Q: The target is the Asp23/Gls24 family envelope stress response protein from Nocardia.

Target sequence: MSAPAEAGGSAPVPSSSSILSADEFRGRTTVSERAVRRLAARAACEVDGVAASPEVSARVVGDTAVLRARVPIVYPMPVAAVTDACRDHLMRRTHELSGLVVPRVDIDVSELVNPVEAARSVR

Starting binder: PHFEQYIENGKPVWEYKTPKGNTIKIIKDGENYEVRMYAKDGSLHHVIIIEPYNAPARIKRAVKLHLYVSGDN

Structure prediction before any mutation:
């Protein structure tokens, strides 16, 4: 048997699993709520118009995650557009990196941030 | 990433120390894989458990997740 590659390449071939149920066909991956929370907080920071330090909580049940984000938004960015972009990005990025389905993301705008004050730490 | 391979307690292990000092360890435990991330201080921060179906692809995703969360990309 060859040693597994960095990704564990010596794992058994699952060809026999093609006759199994859909759940067994998909296999299980357990991802903690802490990992999802950290992943989503960084993902929220990637959204244009989201200011520093968004906070995300997550509830993981089975293969789904429900997210709630408290998001500071840069003024005068259009709030509805930023929150829509954030919701879509969190759903996609969380699924990409965790495999969890994200059927719901609740976004609360925590504050509107003045760009001058947001950039004040850069000198 | 460059994983070092070794055996620990009879189990295959692949270990990568990230540029920021975190450690990603992949352990084959029976039929399952554990993909763990340790912080610089050695504390265990995250574990992802992967059943054997499509394990190579799902392990790659778990490693990407750990690198993303740690800021190592």
């Amino acid at each position: 048997m060859s040693a597994p590659a960095e990704a564990g390449g010596s794992a058994p071939v699952p060809s026999s699993s093609s006759i199994l149920s859909a759940d067994e066909f998909r296999g299980r991956t357990t991802v903690s709520e802490r990992a999802v929370r950290r992943l989503a907080a960084r993902a929220a920071c990637e959204v244009d118009g989201v200011a520093a330090s968004p906070e995300v909580s997550a509830r993981v049940v089975g293969d789904t995650a429900v997210l709630r984000a408290r998001v500071p938004i840069v003024y005068p960015m259009p709030v509805a557009a930023v929150t829509d972009a954030c919701r879509d990005h969190l759903m996609r990025r969380t699924h990409e990196l965790s495999g969890l389905v994200v059927p719901r993301v609740d976004i609360d705008v925590s504050e509107l941030v003045n760009p001058v004050e947001a950039a004040r730490s850069v000198r | 990433p460059h994983f070092e391979q070794y055996i620990e307690n009879g189990k295959p292990v692949w270990e990568y120390k990230t540029p920021k000092g975190n450690t990603i360890k992949i352990i084959k435990d029976g039929e399952n894989y554990e993909v763990r991330m340790y912080a610089k201080d050695g504390s265990l921060h995250h574990v992802i458990i992967i059943e054997p179906y499509n394990a190579p692809a799902r392990i790659k995703r778990a490693v990407k997740l750990h690198l993303y969360v740690s800021g190592d990309n």

A: All structures and binding effects here are predicted from computer models, not measured.

Q: What happens with the binder substitutions V47W, R58T and V69Y?

A: The modelled interaction gets much weaker, with no reliable pose. In the starting binder, strand residue V47 grazes target T30, while helix residues R58 and V69 rest against target G27 and R38. The new aromatic rings may be too bulky, but no single substitution can be blamed.

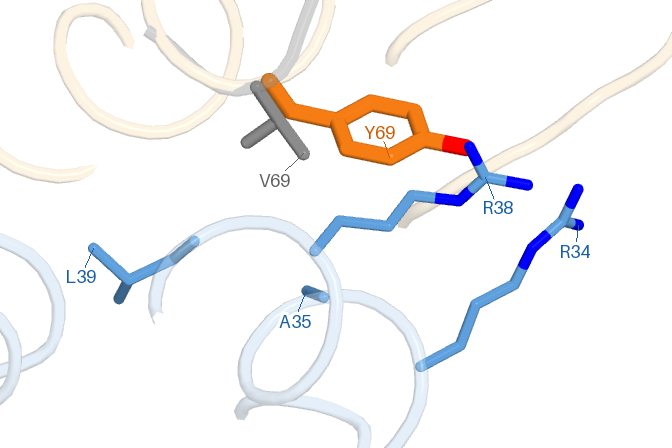
V69Y overlaid on the earlier pose near target R34, A35, R38 and L39, with the old side chain gray, the new one orange and target residues blue. Throughout, dashed lines are the polar contacts of just the one model drawn; the text follows the consensus of the predictions, so the two can differ.

Q: And I50L, R61A and Y68S?

A: Predicted binding is far weaker, and the pose becomes uncertain. Binder I50 only brushes the target, but on the helix R61 lies against target E96 through G99. Y68 packs against target L39, R42, E46, R93 and L97, and hydrogen-bonds to R42, E46 and the A43 backbone. Alanine and serine are probably too short to replace them.

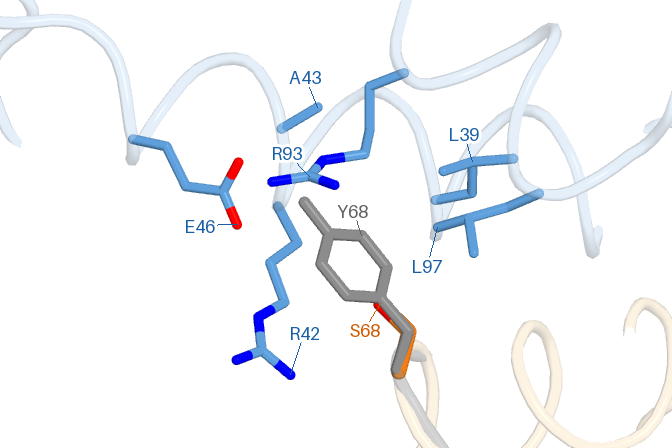
Y68S overlaid on the earlier pose, with target L39, R42, A43, E46, R93 and L97.

Q: What about W14R, H45W and L65Q?

A: These also greatly weaken the modelled interaction, leaving no dependable pose. On the binder's strands, W14 contacts target P4, and H45 packs against and hydrogen-bonds to target R34. Helix residue L65 meets target L39, L97 and S98. Polar glutamine may suit that largely greasy patch poorly, though its effect is not isolated.

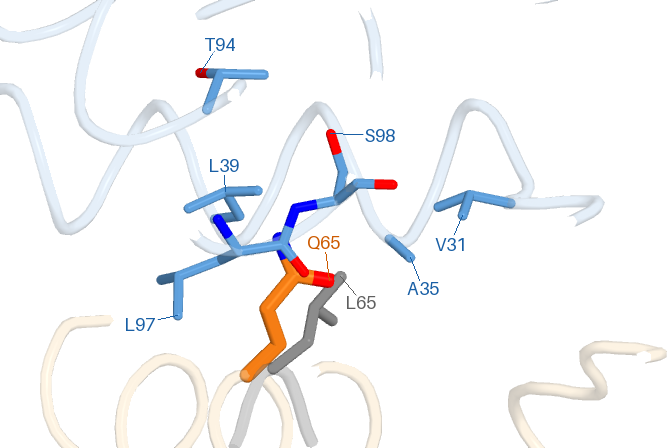
L65Q overlaid on the earlier pose, with target V31, A35, L39, L97 and S98.

Q: How does H46Y fare alone?

A: The computed interaction weakens sharply, and the binder cannot be placed with confidence. Its strand residue H46 packs against target R34 and A35. The larger tyrosine may be hard to accommodate in this particular design.

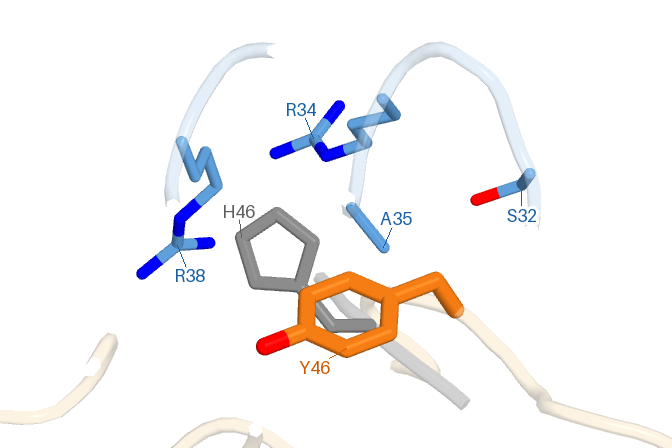
H46Y with target S32, R34, A35 and R38.

Q: What does I49T do?

A: Predicted strength is essentially unchanged, so the starting design remains the incumbent, the best so far. Binder I49 pairs backbone to backbone with target T30. Threonine, also branched and comfortable in a strand, keeps that pairing and adds a side-chain hydrogen bond to T30. Binder N73 now bonds to target R42 through its backbone instead of its side chain.

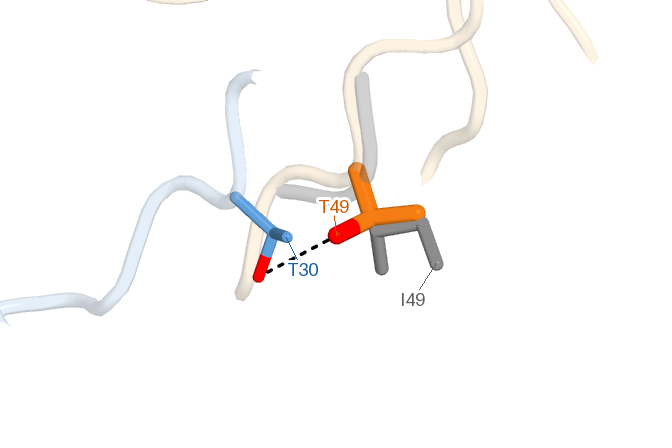
I49T beside target T30.

Q: And P12T, M37L and H45E together?

A: The modelled interaction gets stronger, and this variant becomes the incumbent. Binder E45 keeps histidine's backbone hydrogen bond to target R34 and adds salt bridges to R34 and R38. The pose shifts, and binder H46 also hydrogen-bonds to R38. An acid facing arginines is a plausible explanation, but strand positions 12 and 37 could contribute despite having no lasting target contact.

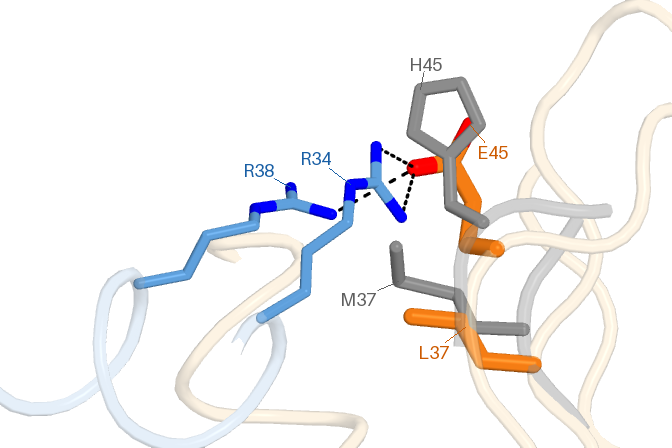
H45E and M37L, with target R34 and R38.

Q: What comes of H46I, P56K and R61F?

A: Predicted binding falls far below the incumbent's, without a trustworthy pose. Isoleucine cannot make binder H46's side-chain hydrogen bond to target R38, and phenylalanine replaces flexible, charged R61 beside target L97, S98 and G99. Binder P56, in the helix, has no steady contact. Any of these substitutions could be responsible.

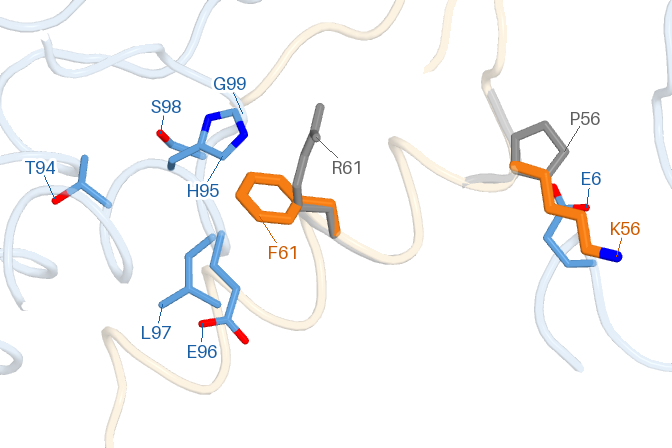
R61F and P56K overlaid on the earlier pose, with target E6 and T94 through G99.

Q: How about I49Y, R61M and V69A?

A: The interaction is much weaker in the model, and no convincing pose emerges. Binder I49 now only skims target R28 and T30, while V69 packs against target R38 and L39, contact that alanine would probably reduce. Methionine keeps much of R61's length but drops its charge, which might also matter.

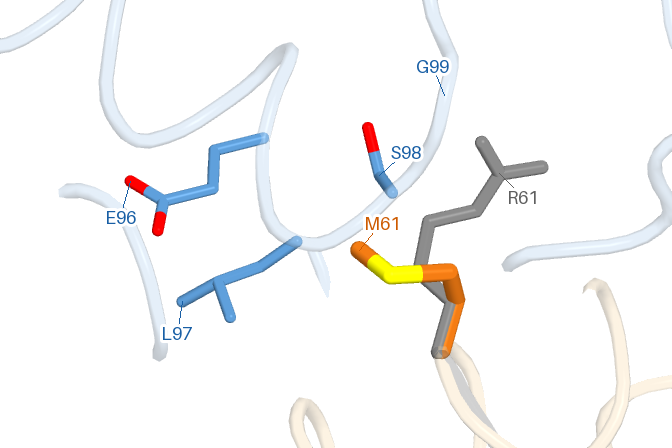
R61M overlaid on the earlier pose, with target E96, L97, S98 and G99.

Q: What is the effect of W14V?

A: It weakens the modelled interaction. In the incumbent, binder W14 lies against A5 near the target's N-terminus, whereas valine holds no contact, presumably lacking the reach. As the pose shifts, binder Y53 gains packing with target R26, but binder R58 loses target G27.

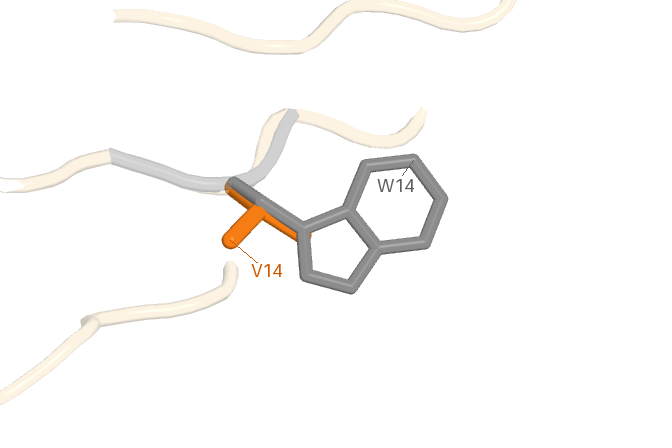
W14V, with the old binder overlaid on the new pose.

Q: And I49T on the current incumbent?

A: This time the predicted interaction gets stronger, and the substitution is kept. Where binder I49 made only glancing contact, T49 pairs with the backbone of target T30 and hydrogen-bonds through its hydroxyl too, in a shifted pose. The starting design already had that backbone pairing, so threonine may help here by restoring it.

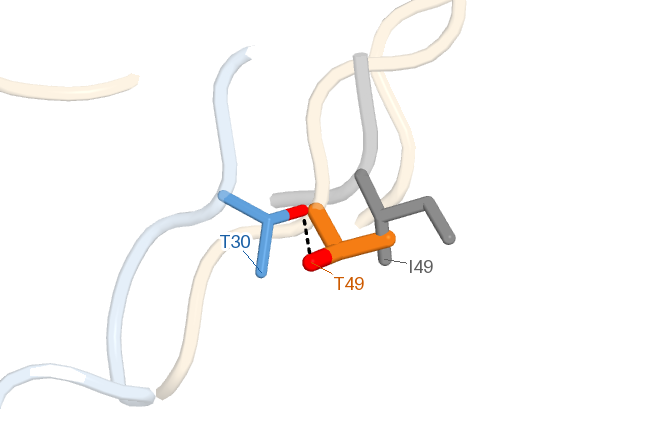
I49T next to target T30.

Q: What do Q5G, E51D and Y68R do?

A: They leave the computed interaction far weaker and the pose unresolved. Binder loop residue E51 packs against target G27 and R28 and pairs with the R28 backbone, and aspartate is shorter. Arginine at 68 replaces a well-packed ring with a positive charge near target R42 and R93, which may repel it. Glycine could also loosen the binder's first strand, where Q5 has no steady target contact.

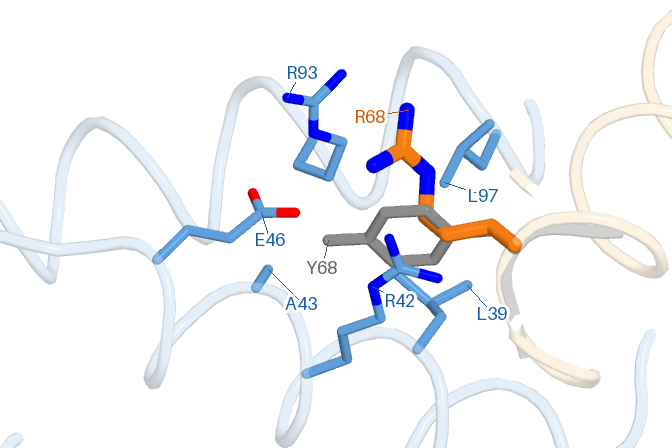
Y68R overlaid on the earlier pose, with target L39, R42, A43, E46, R93 and L97.

Q: How does H46Y do in this background?

A: The modelled interaction gets much weaker. Binder H46 packs against target R34 and A35 and hydrogen-bonds to R38, but tyrosine retains only the A35 contact. The pose moves, and binder V69 loses its backbone hydrogen bond to R38. The larger ring seems to disturb this arrangement.

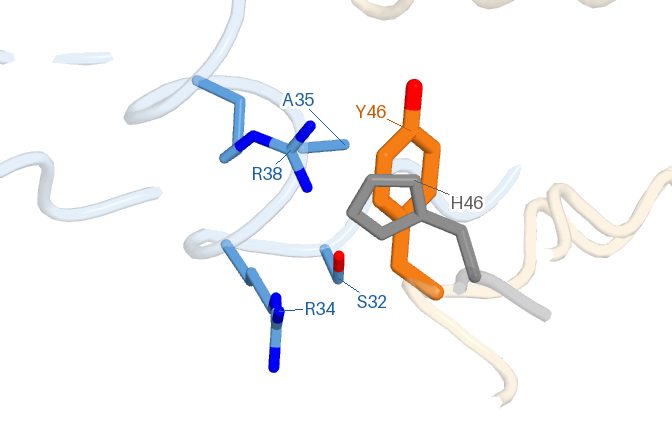
H46Y alongside target S32, R34, A35 and R38.

Q: What about P52L, N54D and L67F?

A: Predicted binding weakens greatly, with no credible pose. Binder loop residues P52 and N54 make no steady contact, and helix residue L67 just grazes target R42, so the contacts do not explain it. A change in the loop's shape is one possibility.

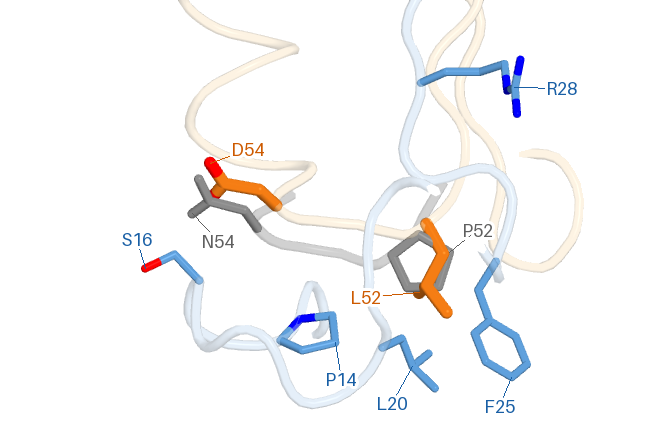
P52L and N54D, with target P14, S16, L20, F25 and R28.

Q: And I26L, I59Q and L65I?

A: Again the modelled interaction is far weaker, and the binder's placement is uncertain. Its I26 has no steady contact and I59 only brushes target V13, but L65 packs against target L39, L97 and S98. Isoleucine branches nearer the backbone and may fit there less well, while glutamine at 59 could unsettle the binder's own packing.

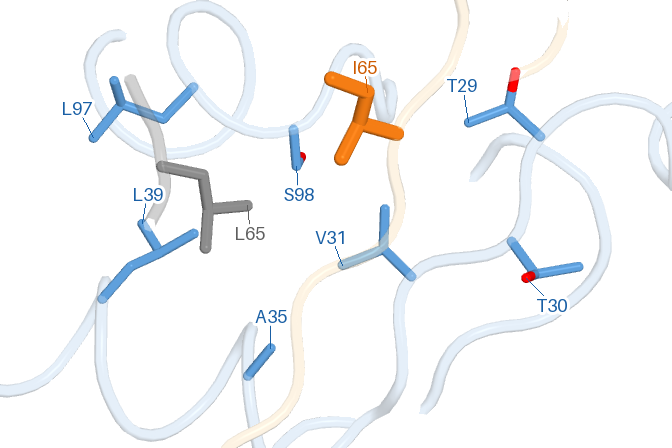
L65I overlaid on the earlier pose, with target V31, A35, L39, L97 and S98.

Q: What happens with N9D, H46Y and H66L?

A: The predicted interaction gets stronger, making this variant the incumbent. Binder Y46 packs against target R34 and A35, without histidine's bond to R38. In the shifted pose, binder L65 trades target S98 for V31, E45 loses its salt bridge to target R38, and T49 loses a backbone hydrogen bond to target T30.

Binder positions 9, in a loop, and 66, in the helix, have no steady target contact before or after. Since H46Y alone is much weaker in the model, one or both of the other substitutions probably help accommodate it, though the contacts do not show how.

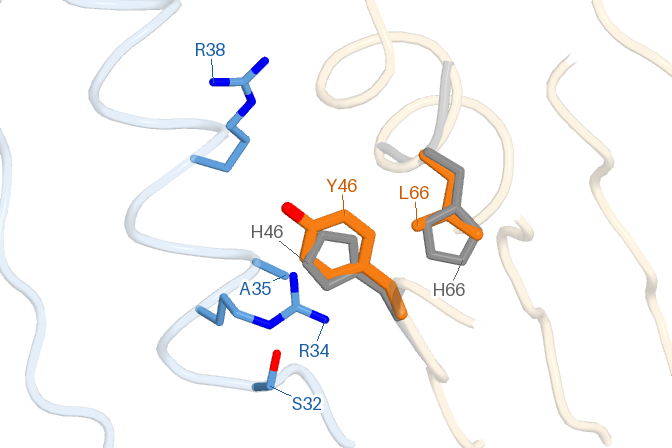
H46Y and H66L, with the old binder overlaid on the new pose, near target S32, R34, A35 and R38.

Q: What does K28R change?

A: Computed strength stays about level, and the incumbent stands. Binder strand residue K28 lightly touches target G8, while arginine keeps the charge but has no lasting contact. With a shift in pose, binder L65 swaps target V31 back for S98.

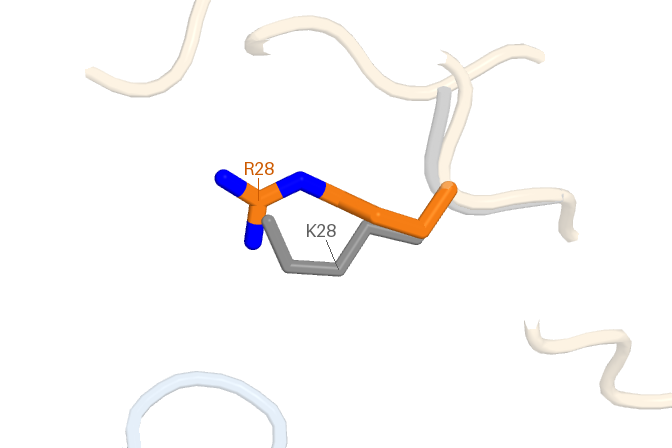
K28R, with the old binder overlaid on the new pose.

Q: Which design is best overall?

A: The one carrying N9D, P12T, M37L, H45E, H46Y, I49T and H66L. Its modelled interaction is much stronger than the starting design's, and its interface is confidently predicted.

Its sequence: PHFEQYIEDGKTVWEYKTPKGNTIKIIKDGENYEVRLYAKDGSLEYVITIEPYNAPARIKRAVKLLLYVSGDN

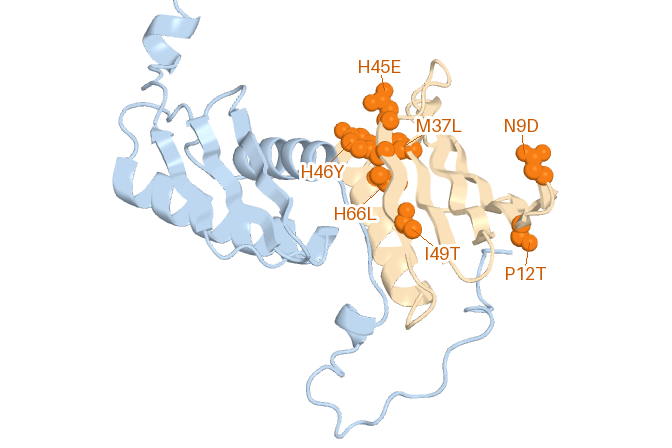
The whole final complex, with the target pale blue, the binder pale orange and side chains that differ from the start as orange spheres.

Q: What does this target want from a binder?

A: The predictions favor a strand and adjoining loop running along the target's backbone, with binder T49 paired to target T30, binder E51 to target R28, and nonpolar binder I48 against target V31. They favor an acid at binder position 45, facing target R34. Position 46 needs to pack against target R34 and A35, which histidine does, while tyrosine is favored only in company with N9D and H66L. A large side chain at binder position 14 reaches the target's N-terminal stretch.

On the binder's helix, the favored design keeps L65 and V69 as nonpolar packing around target L39, long R58 and R61 against target G27 and L97 through G99, and Y68, whose ring packs among target L39, R42, R93 and L97 while its hydroxyl bonds to E46.

The predictions argue against shrinking W14 to valine or introducing Y46 alone. Replacing R58, R61, L65, Y68 or V69, or altering the loop from 51 to 54, also looks risky, though that evidence comes only from combined substitutions.